Nanobody designs against YhbY

The target was the bacterial ribosome assembly RNA-binding protein YhbY: MKLNPSSLSSKQVKHLRALAHSIKPLLLVGKNGLTETFIQQTQKTLEDHELVKVKIIPTSSEVIKDVAEVLEKSVPCHIAQKIGKTIVIYNQREKDPVIVLPK

The starting nanobody, numbered sequentially along its chain, was: EVQLQESGGGLVQAGGSLRLSCAASGSKLLIYAAGWYRQAPGKQREVVAVISFVGKTEYVDSVKGRFTISRDNAKNTVYLQMNSLKPEDTAVYYCNVFLVRGGLYDEWGKGTLVTVSS

Predicted complex (target, then binder):
Amino acid sequence: MKLNPSSLSSKQVKHLRALAHSIKPLLLVGKNGLTETFIQQTQKTLEDHELVKVKIIPTSSEVIKDVAEVLEKSVPCHIAQKIGKTIVIYNQREKDPVIVLPK
Amino acid sequence: EVQLQESGGGLVQAGGSLRLSCAASGSKLLIYAAGWYRQAPGKQREVVAVISFVGKTEYVDSVKGRFTISRDNAKNTVYLQMNSLKPEDTAVYYCNVFLVRGGLYDEWGKGTLVTVSS
Repeated sequence: MKLNPSSLSSKQVKHLRALAHSIKPLLLVGKNGLTETFIQQTQKTLEDHELVKVKIIPTSSEVIKDVAEVLEKSVPCHIAQKIGKTIVIYNQREKDPVIVLPK
Repeated sequence: EVQLQESGGGLVQAGGSLRLSCAASGSKLLIYAAGWYRQAPGKQREVVAVISFVGKTEYVDSVKGRFTISRDNAKNTVYLQMNSLKPEDTAVYYCNVFLVRGGLYDEWGKGTLVTVSS
């Protein structure tokens, strides 16, 4: 059982990745890792922006696979991309959604 | 090392209620997600309910409206309130927590037996 009740289709993921190409990271995973405050900040940032880029900075010992899994389960959120030190995450807002996903 | 202490199981008549608790102990503990699972005799373990760090919940259809999962982050404790119990709810109930201790892993409780008599 997943906390995100619907999965994204391949077409939807591709759309999100295209949109994410030009956005700046709004969340940084640093030396302190995945704290309570960071998880709460992630939730709020997704409510504000729907599509968010997370960067693991060089001073962090966190592994991208682990960061993605923690965020997916704890916020929760969709993982649209993992590449290098960057994770693209997504949640559609219930009120006034900005991003229209393809069918 | 993380230790999970489950409690609250027992024998109850159909229509009754039980509240399960799962207290996690250990240093520097942050539970990113948790759940309750159950295993009836001769059956596979199945998910009952899950809860995220921020409190978002999901339930298996057969318990919706009857069971409520909750958590107290300050106490590192996860709860399952079970109302309107039915004989088919009879099972060993297991707490599961998702956390970091030298890497990502799920930690499981030893289980607590719930028996619902007709």

All structures and effects on binding described here came from computational prediction, not from laboratory measurement.

Design 1 introduced L30I/L104R into the starting sequence, the initial template. Binder L30, in CDR1, had touched target T35 and E36, while L104, in CDR3, had rested against target D66 and E69. Following these swaps, the modelled complex showed improved binding, and the design became the template. I30 kept the same partners, and R104 formed salt bridges with target E62 and D66. A positive charge plausibly suited this acidic patch, although neither swap was tested alone.

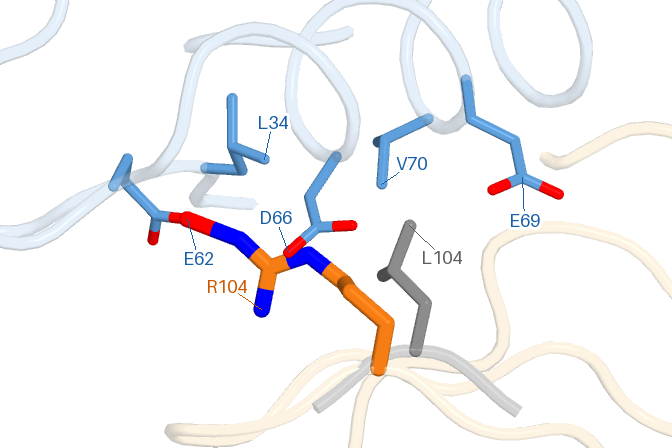
L104R beside target E62, D66 and E69, with the old side chain in gray, the new one in orange and target residues in blue. These views use one predicted model apiece and draw its polar contacts as dashes; some don't hold up in repeat predictions, and the text doesn't count them.

Design 2 carried S52A/R104G. Binder S52, in CDR2, had lain against target S74, and R104 had held the two salt bridges. Predicted binding under S52A/R104G was improved, so both swaps entered the template. A52 still touched S74, and G104 made a backbone hydrogen bond to target D66. The salt bridges were evidently dispensable. Alanine may have fitted a tight spot without burying a hydroxyl, or glycine may have relaxed the loop.

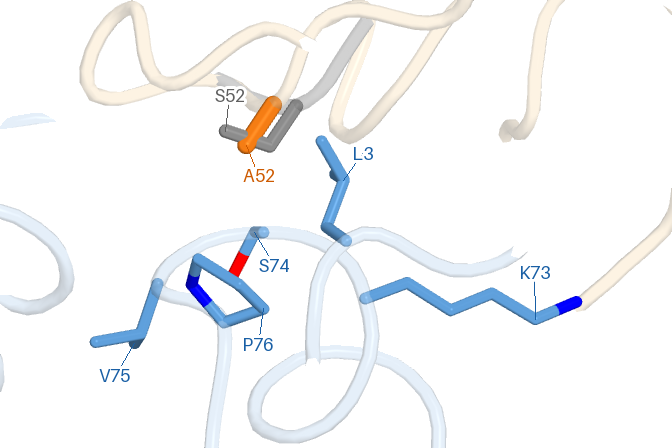
S52A near target K73, S74, V75 and P76.

Design 3 carried Y59F/F98L. Binder Y59, in CDR2, had only grazed target M1, whereas F98, in CDR3, had covered E69, V70 and K73 on a target helix. The pair was predicted to compromise affinity and was dropped. F59 made no stable contact, and L98 kept all three partners, but binder D106 now sat close to target E69. Repulsion between these acids, or the loss of the broad aromatic face, could have been responsible.

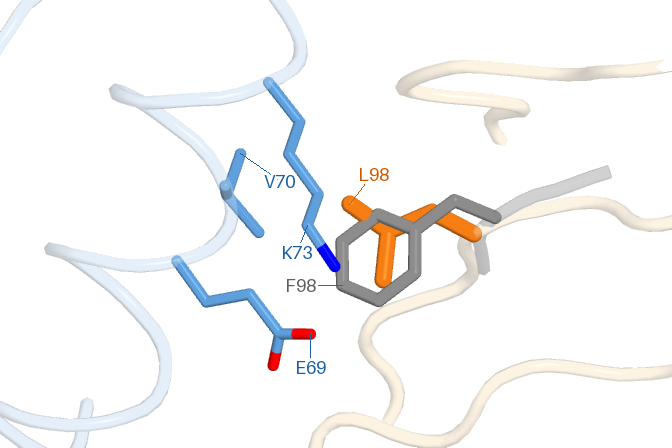
F98L beside target E69, V70 and K73.

Design 4 carried V54P/G104A. Binder V54, in CDR2, had touched target Q43 and V75 and shared a main-chain hydrogen bond with target S74. G104 had bonded to target D66. With this variant, binding was expected to fall far below that of the template, which was retained. A104 kept its bond, but P54 lost steady contact, and binder K56 lost a hydrogen bond to the backbone of target L3. Proline has no amide hydrogen to donate and restricts the backbone, making it the likelier cause.

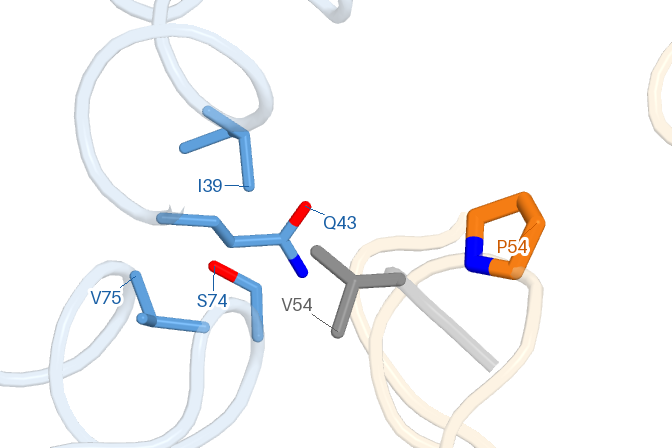
V54P near target I39, Q43, S74 and V75.

Design 5 carried A52Y/T57L, both in CDR2. Binder A52 had sat against target S74, and T57 had brushed target L3. After these swaps, the complex showed severely impaired binding in the prediction, and the template stood. Y52 reached target K73 and P76, while L57 had no lasting partner. Binder D106 gained a salt bridge with target K73, but the V54 main-chain bond disappeared, as did contacts from binder Y32 and A33. The large ring probably pushed the neighboring residues out of place.

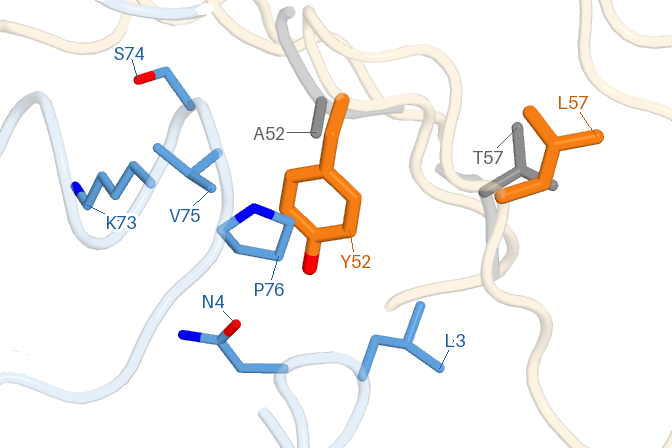
A52Y/T57L near target L3, K73, S74 and P76.

Design 6 carried I30R/Y32I, both in CDR1. Binder I30 had touched target T35 and E36. Y32 had nestled among target L34, I39, V70 and S74 and hydrogen-bonded to the L34 backbone. Computed binding under I30R/Y32I was greatly impaired, and the pair was discarded. The binder could not be placed reliably, so no new contacts could be read. Isoleucine lacks both the reach and the hydroxyl of tyrosine, which may have mattered, though R30 could also have contributed.

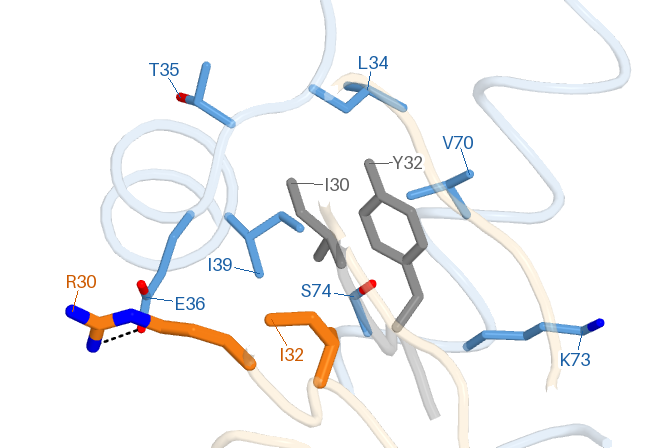
I30R/Y32I near target L34, T35, E36, I39 and V70.

Design 7 carried K56R/F98K. Binder K56, in CDR2, had touched target L3 and P76 and bonded to the L3 backbone, while F98 had covered target E69, V70 and K73. The swaps sharply compromised predicted affinity and were not kept. No trustworthy binding arrangement emerged. K56R conserved charge, so suspicion fell more on F98K, which put a positive charge where a ring had met the target's valine and lysine.

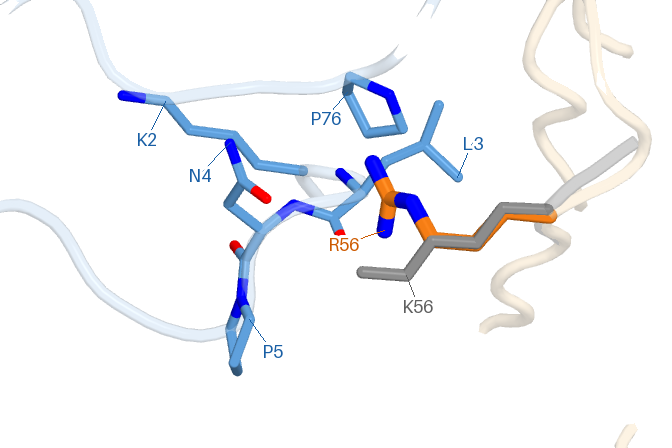
K56R, laid onto the earlier design's pose, near target L3, N4 and P76.

Design 8 carried F98V/G104Y, both in CDR3. Binder F98 had spanned target E69, V70 and K73, and G104 had offered only its backbone bond to target D66. For this variant, binding was expected to decrease steeply, leaving the template unchanged. Y104 kept that bond, touched D66 and E69, and hydrogen-bonded to K73, but V98 hardly reached K73. Valine was probably too short to cover the helix, and the tyrosine's new contacts apparently did not compensate.

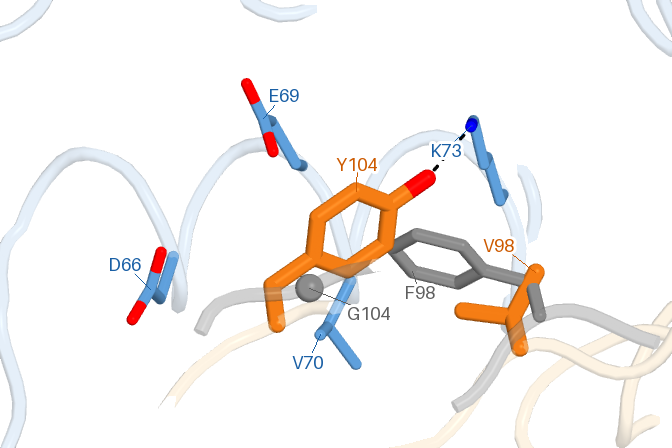
F98V/G104Y beside target D66, E69, V70 and K73.

Design 9 carried Y32F/V54P. Binder Y32 had bonded to the backbone of target L34 amid mostly nonpolar neighbors, and V54 had touched target Q43 and V75 while bonding to the S74 main chain. Following Y32F/V54P, the modelled complex showed much weaker binding, and the design was set aside. Its pose was too uncertain to interpret. Each swap removed a potential hydrogen-bond donor, but proline had already appeared in a poor design, so the value of the tyrosine hydroxyl remained unresolved.

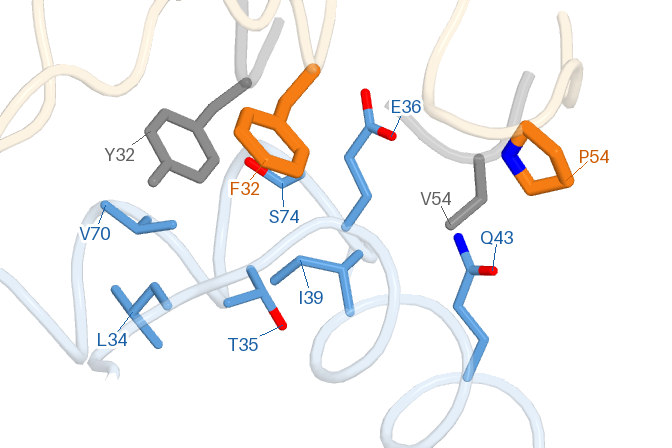
Y32F/V54P near target L34, I39, Q43, V70 and S74.

Design 10 carried Y32M/F98L. Binder Y32 had contacted target L34, I39, V70 and S74, and F98 had contacted target E69, V70 and K73. Predicted binding under Y32M/F98L was heavily impaired, so the template stayed. M32 lost both the contact and the hydrogen bond with L34. L98 no longer lay against E69, which binder D106 again approached. Nonpolar character alone seemed insufficient to replace the two rings.

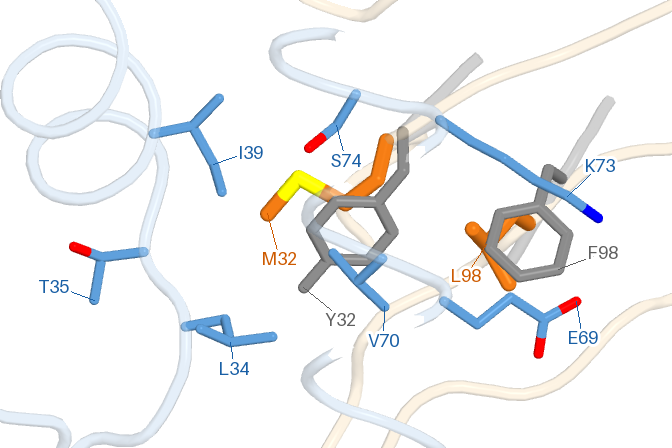
Y32M/F98L near target L34, I39, E69, V70 and K73.

Design 11 carried V54R/F98R. Binder V54 had lain beside target Q43 and V75, and F98 across target E69, V70 and K73. The double swap was predicted to compromise affinity severely and was abandoned. The model found no convincing way to dock the binder. Two long, charged side chains were probably hard to accommodate against partly nonpolar surfaces, though their separate effects were unknown.

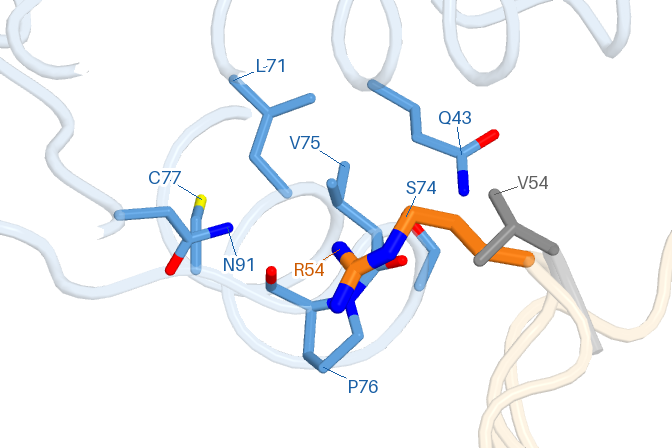
V54R, laid onto the earlier design's pose, near target Q43, S74, V75 and P76.

Design 12 carried F53L/G104Y. Binder F53, in CDR2, had touched target E36, I39, Q40 and S74, with a main-chain bond to S74, while G104 had bonded to target D66. With this variant, binding was expected to increase relative to the template, and it became the new template. L53 gave up only Q40. Y104 settled against target L34, E62, D66 and V70 and hydrogen-bonded to E62. Binder V54 gained target I39, and binder framework residue N73 bonded to target E36, which binder I30 no longer touched. The smaller leucine may have let CDR2 seat more closely. Tyrosine lay differently than in design 8, suggesting that its value depended on its neighbors, including F98.

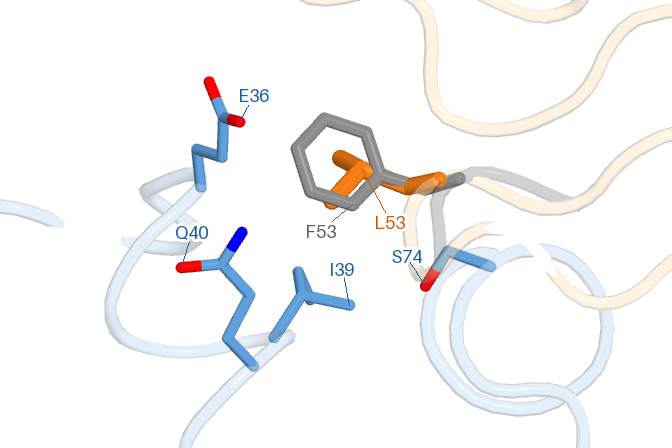
F53L beside target E36, I39, Q40 and S74.

Design 13 carried L53F/Y104L, restoring two starting residues. Binder L53 had touched target E36, I39 and S74, and Y104 had stretched from target L34 and V70 to E62 and D66. Following the reversions, the complex showed strongly impaired predicted binding, and they were not adopted. F53 regained target Q40, but the recent contacts of binder V54 and N73 vanished. L104 met only target D66 and E69. This supported the value of L53 and Y104 together without separating their contributions.

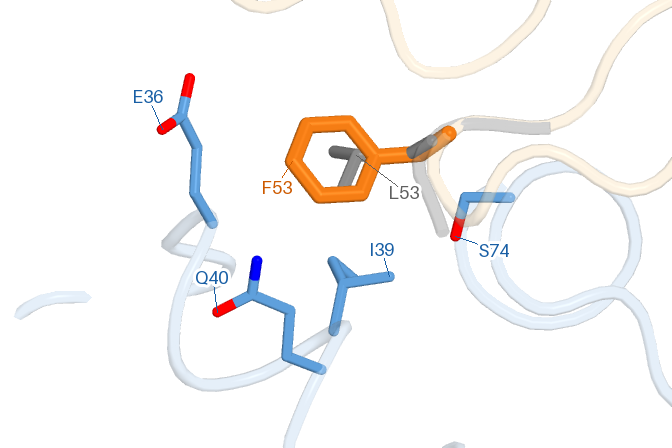
L53F beside target E36, I39, Q40 and S74.

Design 14 carried Y32R/L53I. Binder Y32 had sat among target L34, I39, V70 and S74, and L53 against target E36, I39 and S74. Computed binding under Y32R/L53I was far weaker, and the template was kept. No dependable pose was obtained. Arginine likely suited the nonpolar surroundings of position 32 poorly, and isoleucine's branch near the backbone may have disturbed CDR2.

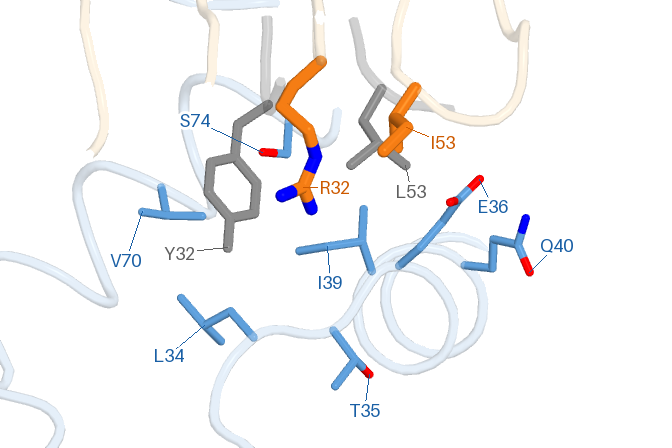
Y32R/L53I near target L34, E36, I39, V70 and S74.

Design 15 carried N96Q/F98L, both in CDR3. Binder N96 had made no consistent target contact, while F98 had covered target E69, V70 and K73. The swaps were predicted to reduce affinity and were left out. Q96 also stayed clear of the target. L98 lost E69, and binder V54 lost target I39. Binder D106 approached target E69, as in every F98L design, suggesting that the phenylalanine helped keep these acids apart.

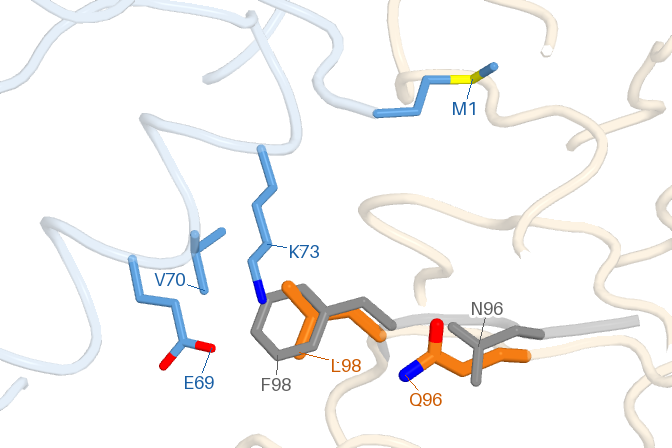
N96Q/F98L with target M1, E69, V70 and K73.

Design 16 carried V50Y/L53V, both in CDR2. Binder V50 had touched target L3, and L53 had touched target E36, I39 and S74, bonding to the S74 main chain. For this variant, binding was expected to drop well below that of the template, which remained in place. Y50 kept L3 and bonded to the backbone of target K73. V53 kept its neighbors, but both it and binder V54 lost their main-chain bonds to S74. Added bulk at 50 or the altered shape at 53 probably shifted the loop.

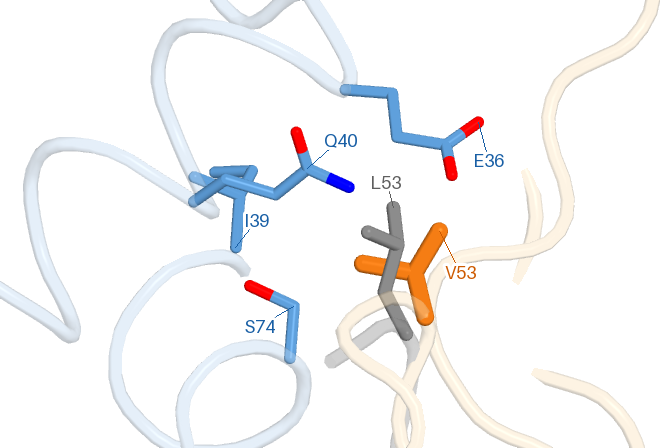
L53V beside target E36, I39, Q40 and S74.

Design 17 carried A34L/V97N. Neither binder A34, in CDR1, nor V97, in CDR3, had steadily touched the target. Following A34L/V97N, the modelled complex showed greatly impaired binding, and the pair was dropped. The new residues made no stable contact either, yet binder F98 lost target E69 and V70, and Y104 lost target L34. The effect seemed indirect, perhaps through altered packing beneath the loops.

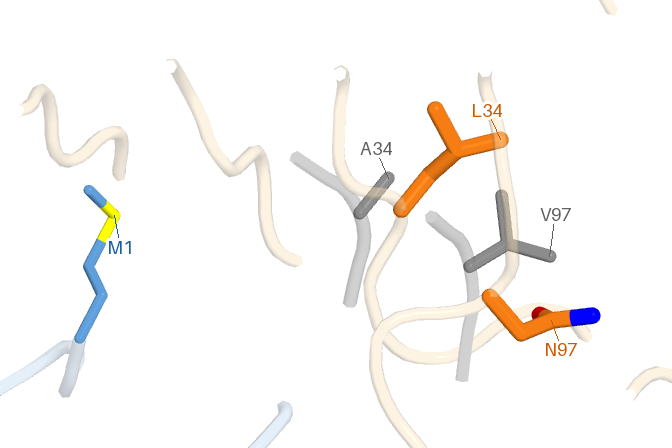
A34L/V97N with target M1.

Design 12 was the best overall. It differed from the start by L30I/S52A/F53L/L104Y and was predicted to bind far better, with a confidently modelled interface.

Its sequence was: EVQLQESGGGLVQAGGSLRLSCAASGSKLIIYAAGWYRQAPGKQREVVAVIALVGKTEYVDSVKGRFTISRDNAKNTVYLQMNSLKPEDTAVYYCNVFLVRGGYYDEWGKGTLVTVSS

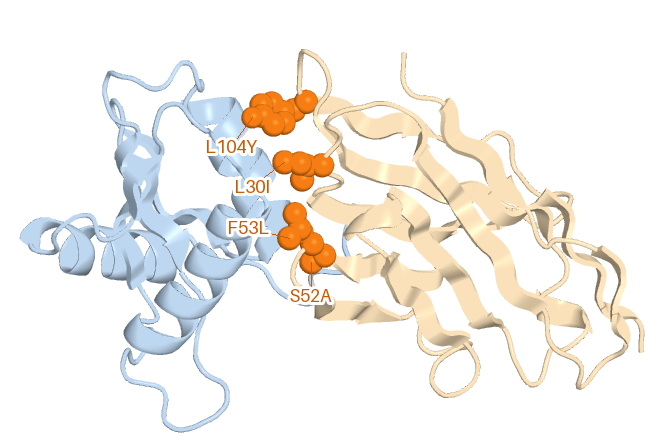
The whole final complex, with the target in pale blue, the binder in pale orange and side chains that differ from the start as orange spheres.

The predictions favored a binder that covered the nonpolar surface around target L34, I39 and V70 and hydrogen-bonded to the nearby backbone. Aromatic binder residues carried much of this: Y32 reaching the backbone of target L34, F98 across target E69, V70 and K73, and, alongside L53, Y104 bonding to target E62. In CDR2, they favored a small residue at 52, leucine at 53 and valine at 54, preserving the main-chain bonds to target S74. They disfavored designs with charged or smaller nonaromatic residues at binder positions 32 and 98, proline or arginine at 54, bulky rings at 50 or 52, or changes to the supporting residues 34 and 97. New salt bridges or hydrogen bonds did not rescue designs that lost the central contacts. Because every swap came in a pair, these preferences for individual positions remained inferences.